User: The target is CysO-cysteine peptidase from Acidimicrobiia: MLKISSGLINGIIDHAEVHFPIEVCGLISGVDDDVYEVYRTRNDANSEVLYQLNPLDYLKADRDAQTKGFEIIGVYHSHTSSEAFPSPTDLRLAPDPNWHYLIVSLKMQPPQVRSFRMVDGAIIEEDVLSSIM

The starting nanobody, numbered sequentially, is: QVQLQESGGGLVQAGGSLRLSCTTSGYSISGHNKSWFRQAPGEEREFVGAINWRGETLDYADSVKGRFTISRDNAKNTFYLQMNSLKTEDTAVYYCAATPWALIFREESYFYWGQGTQVTVSS

Co-folded model of the target and the binder:
């Protein structure tokens, strides 16, 4: 389960829409399953089908999260022409299995937002609980 | 928050053995890949080996294969580098590190680093 406000979800969608058709990526921080911050990061791949998160942006996000008492708890990226589901490349390059893995798809309107856990080569979808806060 | 601390470095004769320890703290990194790097004087930092969250070895540098072994003890939040058949070429500062990413060979993928421990192999 991922707990994230509608405001933060809309911020992720806006990030993806502003850069369409190039895939975007970013980080989420918080405590356990509760998201408190979203960090837009540079996608070094500059691609419509692939993302590569900028290492300096990771460093900045991690430092900021720690000053606020949070940890990096996940990553997001956008798909511009496919569903919100991990590609074979996404699975092969999957990060820490404890992280929430969000995908925003712009293939359809309204954009589809789904979250996953990627453990031992398996893709496990998790519920996204959006709060109004 | 997240800390890594190496211990066990020192002076050892060629052909000898030494075991390094890296104690980690911060449960947010329990799923991270853990690695050893080393840096000899005047050289770039180089990958030595890595182990995943389940204790499976991911890889070793060719120069240490068959001589070095990485292991971990999750109950102690510690992972180890057992160094056998040491050579003078193994003299370096050894660093432990952790990364959330699958790309384990690139120094830039590692965000959390220990301060390093000196290993000196005398002939």
């Amino acid at each position: 389960m991922l707990k994230i406000s509608s405001g933060l979800i809309n911020g992720i969608i806006d990030h993806a829409e502003v850069h369409f058709p190039i895939e975007v990526c970013g980080l989420i921080s918080g405590v356990d399953d509760d998201v408190y911050e979203v960090y837009r990061t540079r996608n070094d791949a500059n691609s419509e089908v692939l993302y590569q998160l900028n290492p300096l942006d990771y460093l900045k996000a991690d430092r900021d999260a720690q000053t606020k008492g949070f940890e990096i708890i996940g990553v997001y990226h956008s798909h511009t022409s496919s569903e919100a589901f991990p590609s074979p490349t996404d699975l092969r390059l999957a990060p820490d299995p404890n992280w929430h893995y969000l995908i925003v798809s712009l293939k359809m309107q309204p954009p589809q937002v789904r979250s996953f856990r990627m453990v031992d080569g398996a893709i496990i979808e998790e519920d996204v609980l959006s709060s109004i806060m | 928050q997240v800390q890594l601390q190496e211990s066990g470095g020192g002076l050892v004769q060629a052909g000898g053995s030494l075991r390094l320890s890296c104690t980690t703290s911060g449960y947010s990194i329990s799923g991270h890949n853990k690695s050893w790097f080393r840096q000899a004087p005047g050289e770039e930092r180089e990958f030595v080996g890595a182990i995943n969250w389940r204790g499976e070895t991911l890889d070793y540098a060719d120069s240490v294969k068959g001589r070095f072994t990485i292991s971990r003890d999750n109950a102690k939040n510690t992972f180890y580098l057992q160094m056998n058949s040491l050579k003078t070429e193994d003299t370096a500062v050894y660093y432990c590190a952790a990364t959330p990413w699958a790309l384990i060979f690139r120094e830039e993928s590692y965000f959390y680093w220990g301060q390093g421990t000196q290993v000196t192999v005398s002939s």

Reply: All structures and binding effects here are computed estimates, untested by experiment.

User: Round 1 makes W53V, R54M and Y112K. Binder W53 rests on target P97, R54 forms a salt bridge with target D120, and Y112 hydrogen-bonds to target D62. True or false: these replacements weaken predicted binding.

Reply: True, it becomes far weaker, with no reliable pose. Methionine cannot keep the salt bridge, which may contribute, but the three effects are inseparable. The start remains the running best.

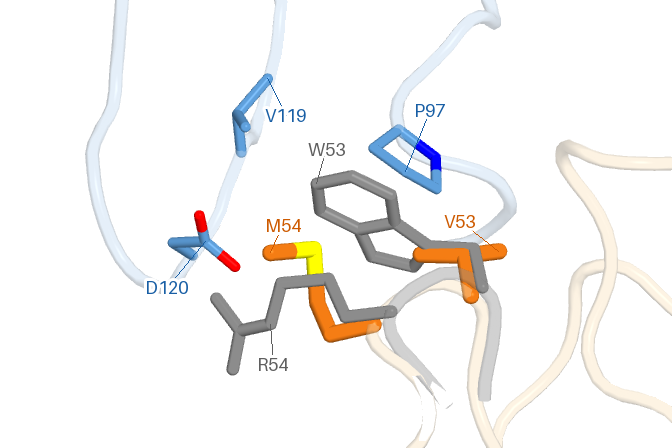
W53V and R54M overlaid on the earlier pose near target P97 and D120, with old side chains gray, new ones orange and target residues blue. Here and below, any dashes link polar atoms that lie close in one sampled model; a bond that most other predictions lack is treated as absent in the text.

User: Round 2 is F111A, in CDR3, where phenylalanine lies against the target's helical Y58 and L59. Does binding go down?

Reply: No, predicted binding goes up sharply, making this the running best. A111 still meets target Y58, although its L59 contact goes, as does packing between binder Y27 and target E71. The ring may have been too bulky beside this helix.

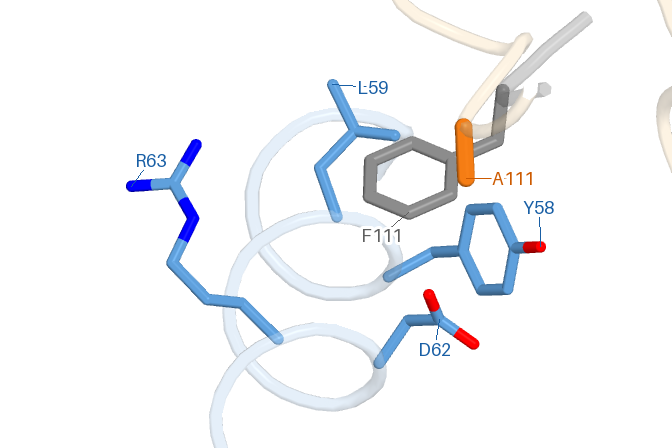
F111A beside target Y58, L59 and D62.

User: Round 3 combines Y27E, G31A and L103V. Binder Y27 grazes target N98, G31 skims target D96 through N98, and L103 brushes target L93. Tag it better, worse or tie.

Reply: Worse, by a wide predicted margin, and without a dependable pose. Such faint contacts do not explain the drop.

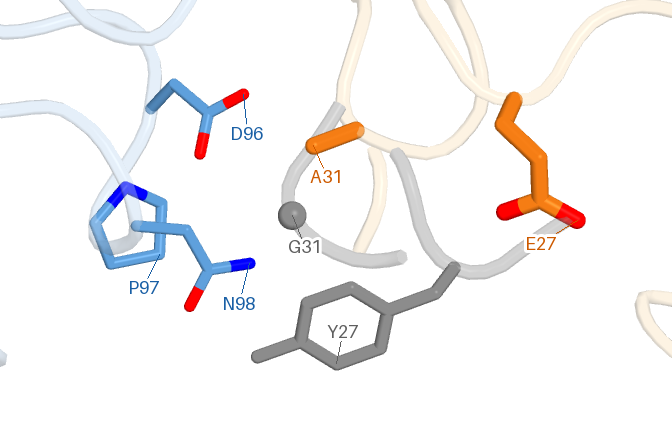
G31A and Y27E with target D96, P97 and N98.

User: Round 4 pairs W101M with A111F. Binder W101 nestles among target L27, L53, Y58, P95 and W99, while A111 meets target Y58. Is this a better binder than the running best?

Reply: No, it is predicted to be much poorer, and its placement is uncertain. Restoring F111 undoes an improvement, and flexible methionine may fill the hydrophobic patch less well than a broad ring.

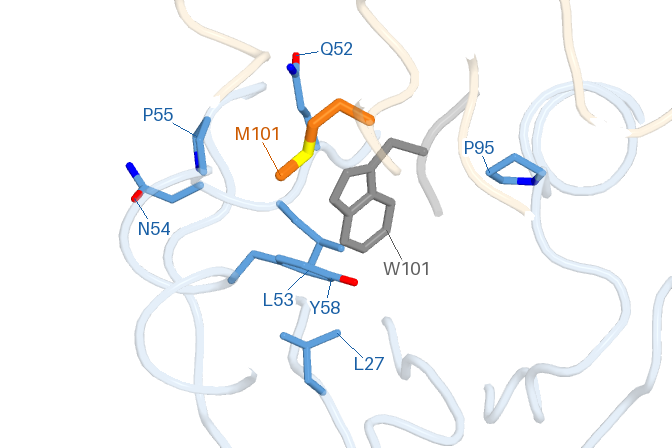
W101M among target L27, L53, Y58 and P95.

User: Round 5 is H32R, in CDR1. The histidine sits against target D96 and hydrogen-bonds to it, including through backbone. Would this help or hurt?

Reply: It is predicted to hurt badly, leaving no trustworthy pose. Arginine complements aspartate's charge, but its length probably spoils the close hydrogen-bond geometry.

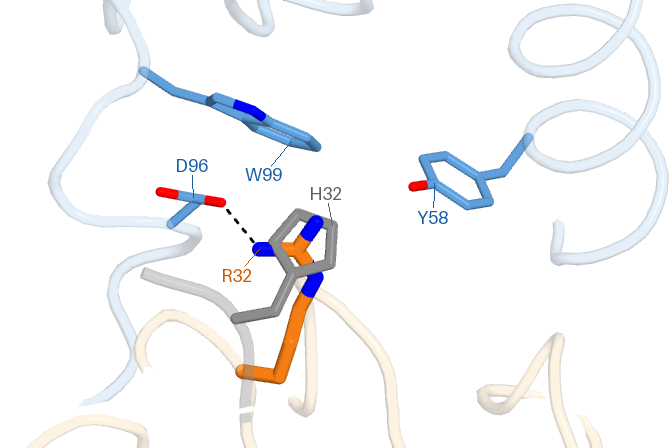
H32R near target Y58, D96 and W99.

User: Round 6 tries H32K at that same contact with target D96. True or false: binding weakens.

Reply: True, predicted binding is far weaker, again with no settled pose. Both long, positive side chains fare poorly, suggesting that charge cannot substitute for histidine's shape.

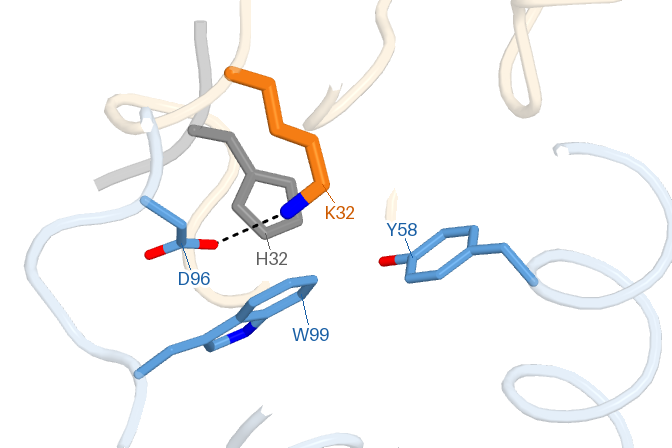
H32K near target Y58, D96 and W99.

User: Round 7 makes W53S, W101F and L103I. Binder W53 leans on target P97, W101 fills the hydrophobic patch, and L103 brushes target L93. Better, worse or tie?

Reply: Better in the prediction, so all three enter the running best. S53 only grazes target P97, F101 keeps target Y58 and W99, and I103 brushes target Q52. A large ring at binder position 53 seems dispensable, but no single replacement can take the credit.

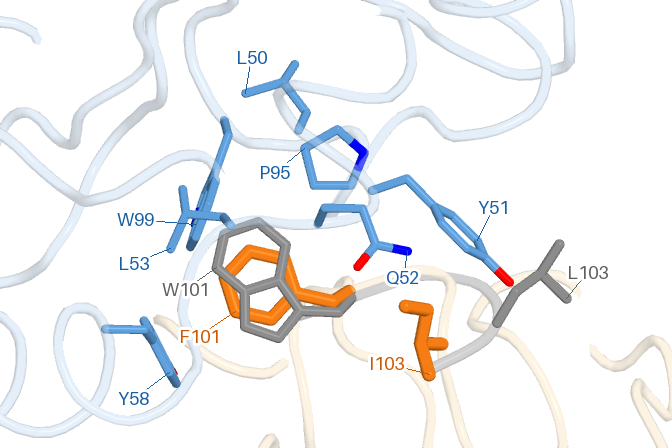
W101F and L103I with target Q52, Y58 and W99.

User: Round 8 is G31K, where the binder's glycine skims target D96, P97 and N98. Does binding go down?

Reply: Yes, predicted binding falls steeply, and no clear pose emerges. Perhaps a side chain crowds this target loop, or CDR1 needs glycine's backbone freedom. Either would fit the earlier variant containing G31A.

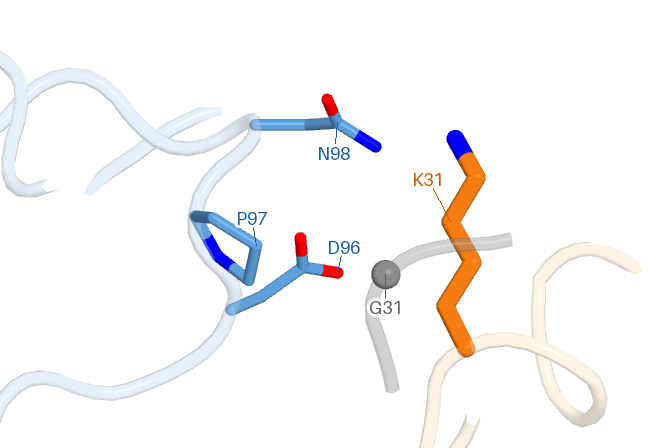
G31K beside target D96, P97 and N98.

User: Round 9 pairs S30D with R54Y. Binder S30 hydrogen-bonds to target N98, and R54 makes the salt bridge to target D120. Does this beat the running best?

Reply: No, it is modelled as a far poorer binder and cannot be placed reliably. Tyrosine gives up the charge pairing, while aspartate brings negative charge toward the loop carrying target D96. Either could be responsible.

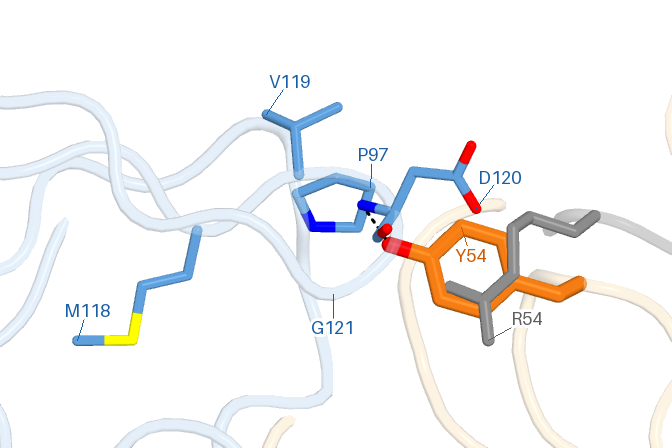
R54Y near target P97, V119 and D120.

User: Round 10 makes H32F and I103L. Binder H32 bonds to target D96, while I103 lightly touches target Q52. Help or hurt?

Reply: Hurt, severely, according to the prediction, with no credible pose. Phenylalanine keeps a ring but lacks histidine's hydrogen-bonding nitrogens. That is the likelier cause, though I103L may contribute.

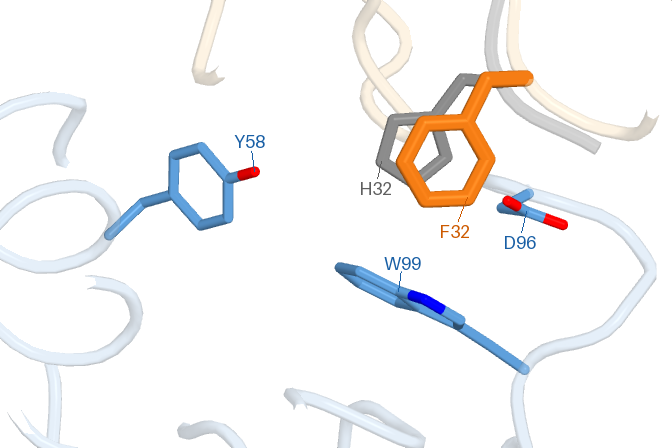
H32F overlaid on the earlier pose, with target Y58, D96 and W99.

User: Round 11 combines P100A, F101V and A111Y. Binder P100 and F101 press against target Y58 and W99, P100 shares a backbone hydrogen bond with target D96, and A111 meets target Y58. True or false: binding weakens.

Reply: True, it is expected to be much weaker, and the pose is unresolved. Losing proline may loosen CDR3, valine covers less surface, and tyrosine restores bulk where alanine did better than phenylalanine. Their individual shares are unknown.

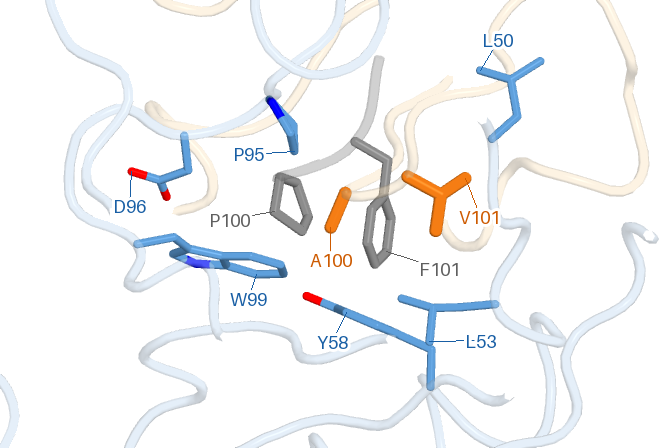
F101V and P100A with target Y58, D96 and W99.

User: Round 12 pairs H32R with I103L, changing the residues that bond to target D96 and graze target Q52. Does binding go down?

Reply: Yes, predicted binding drops heavily, without a dependable pose. H32R was already damaging alone, so this says little about I103L.

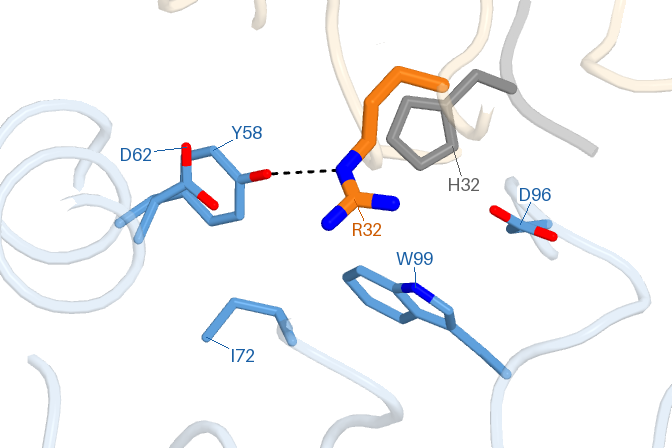
H32R among target Y58, D62, D96 and W99.

User: Round 13 makes Y110R and Y112N. Binder Y110 brushes target L59, and Y112 now hydrogen-bonds to target D62 and Q66. Better, worse or tie?

Reply: Far worse, as computed, with no convincing placement. Asparagine can hydrogen-bond but may be too short to reach those helical partners. Y110R could also matter.

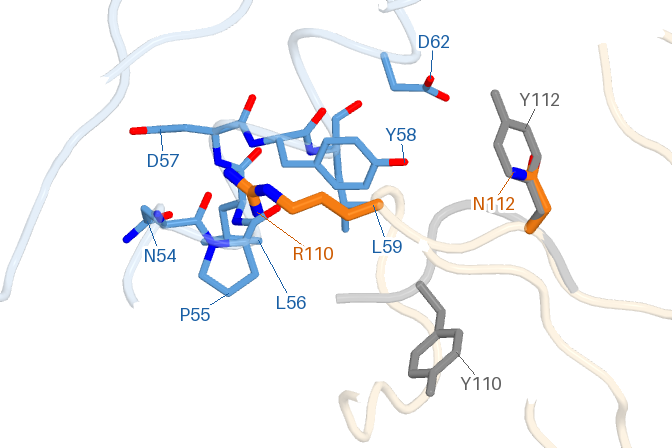
Y112N and Y110R overlaid on the earlier pose near target Y58, L59 and D62.

User: Round 14 is S28D, in CDR1, where serine rests against target E71. Is this a better binder than the running best?

Reply: No, it is predicted to be poorer. D28 has no steady contact, and binder S30 loses its hydrogen bond to target N98, although binder Y27 gains a hydrogen bond to target D62 and packing against Q66. Repulsion from target E71 plausibly displaces the loop.

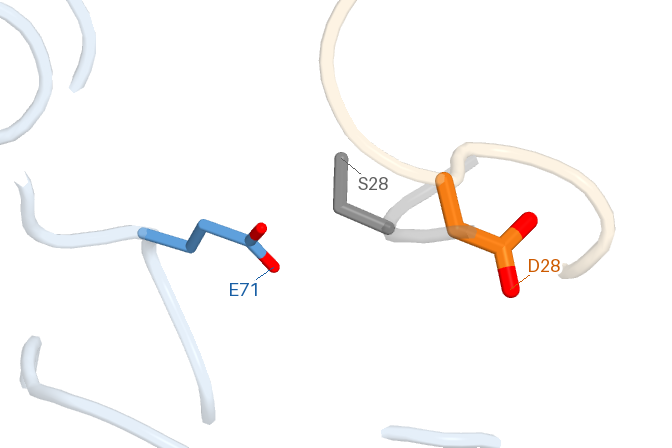
S28D with target E71.

User: Round 15 is F101N, replacing the ring that lies against target Y58 and W99. Help or hurt?

Reply: It hurts predicted binding greatly, and the pose shifts. N101 meets target Q52 and L53, hydrogen-bonding to the latter's backbone. Binder H32, N33 and I103 gain contacts with target Y58, P95 and V49, respectively. However, binder H32 loses its backbone hydrogen bond to target D96, and binder S28 and R54 lose their packing against target E71 and D120. A small polar residue probably cannot anchor the hydrophobic patch.

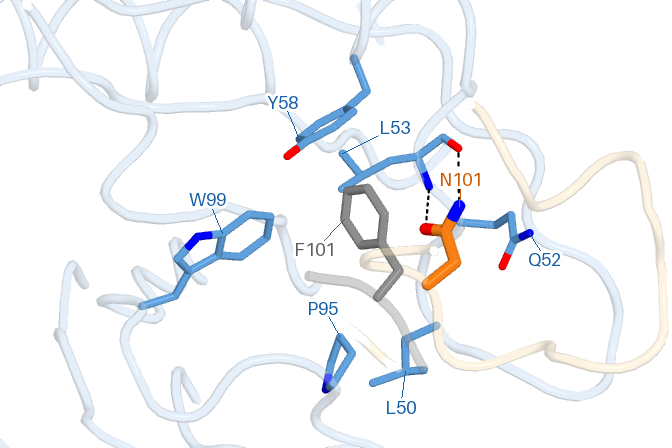
F101N among target Q52, L53, Y58 and W99.

User: Round 16 pairs F101W with S109L. Binder F101 contacts target Y58 and W99, while S109 just reaches target P55 and Y58. True or false: binding weakens.

Reply: False, predicted binding strengthens, and both replacements join the running best. W101 keeps its predecessor's partners and adds target L27, L53 and P95, while L109 settles against target P55. Broader hydrophobic coverage is the likely reason, though neither replacement is isolated.

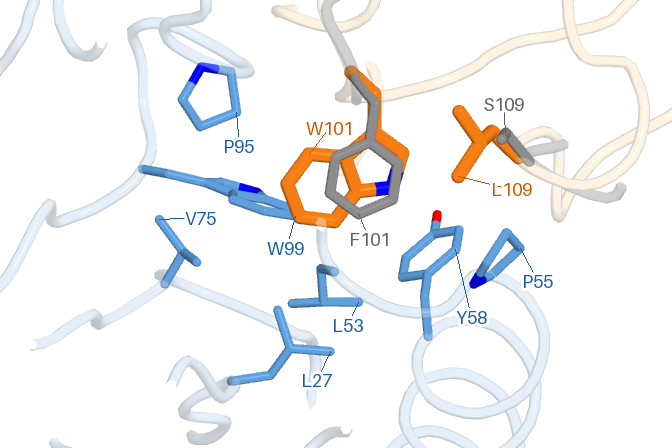
F101W and S109L with target L27, L53, P55, Y58, P95 and W99.

User: Which design is best overall, and what does this target want?

Reply: The round 16 design, predicted to bind far better than the start, carries W53S, L103I, S109L and F111A, with W101 restored: QVQLQESGGGLVQAGGSLRLSCTTSGYSISGHNKSWFRQAPGEEREFVGAINSRGETLDYADSVKGRFTISRDNAKNTFYLQMNSLKTEDTAVYYCAATPWAIIFREELYAYWGQGTQVTVSS

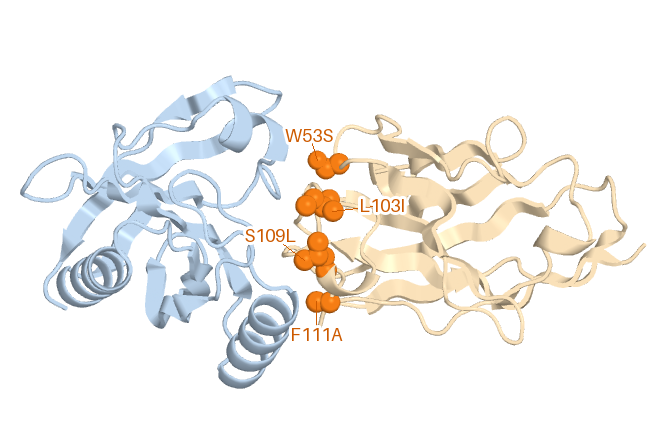
The final complex, with the target pale blue, the binder pale orange and side chains that differ from the start as orange spheres.

The predictions favor a hydrophobic CDR3 anchor, with P100 and an aromatic residue at 101 against target Y58 and W99. Phenylalanine and tryptophan both appear there in improved designs, with tryptophan reaching more of the patch. Nearby, small alanine suits binder position 111, and the best design sets L109 against target P55.

Around that anchor, they favor keeping the binder's polar partners: H32 for target D96, S30 for N98, R54 for D120, and Y112 for D62 and Q66. The evidence is firmest for H32, since the others change only in combinations.

On the binder, the predictions argue against long positive residues at 32, replacing glycine at 31, negative charge at 28, a small polar residue at 101 and a bulky ring at 111.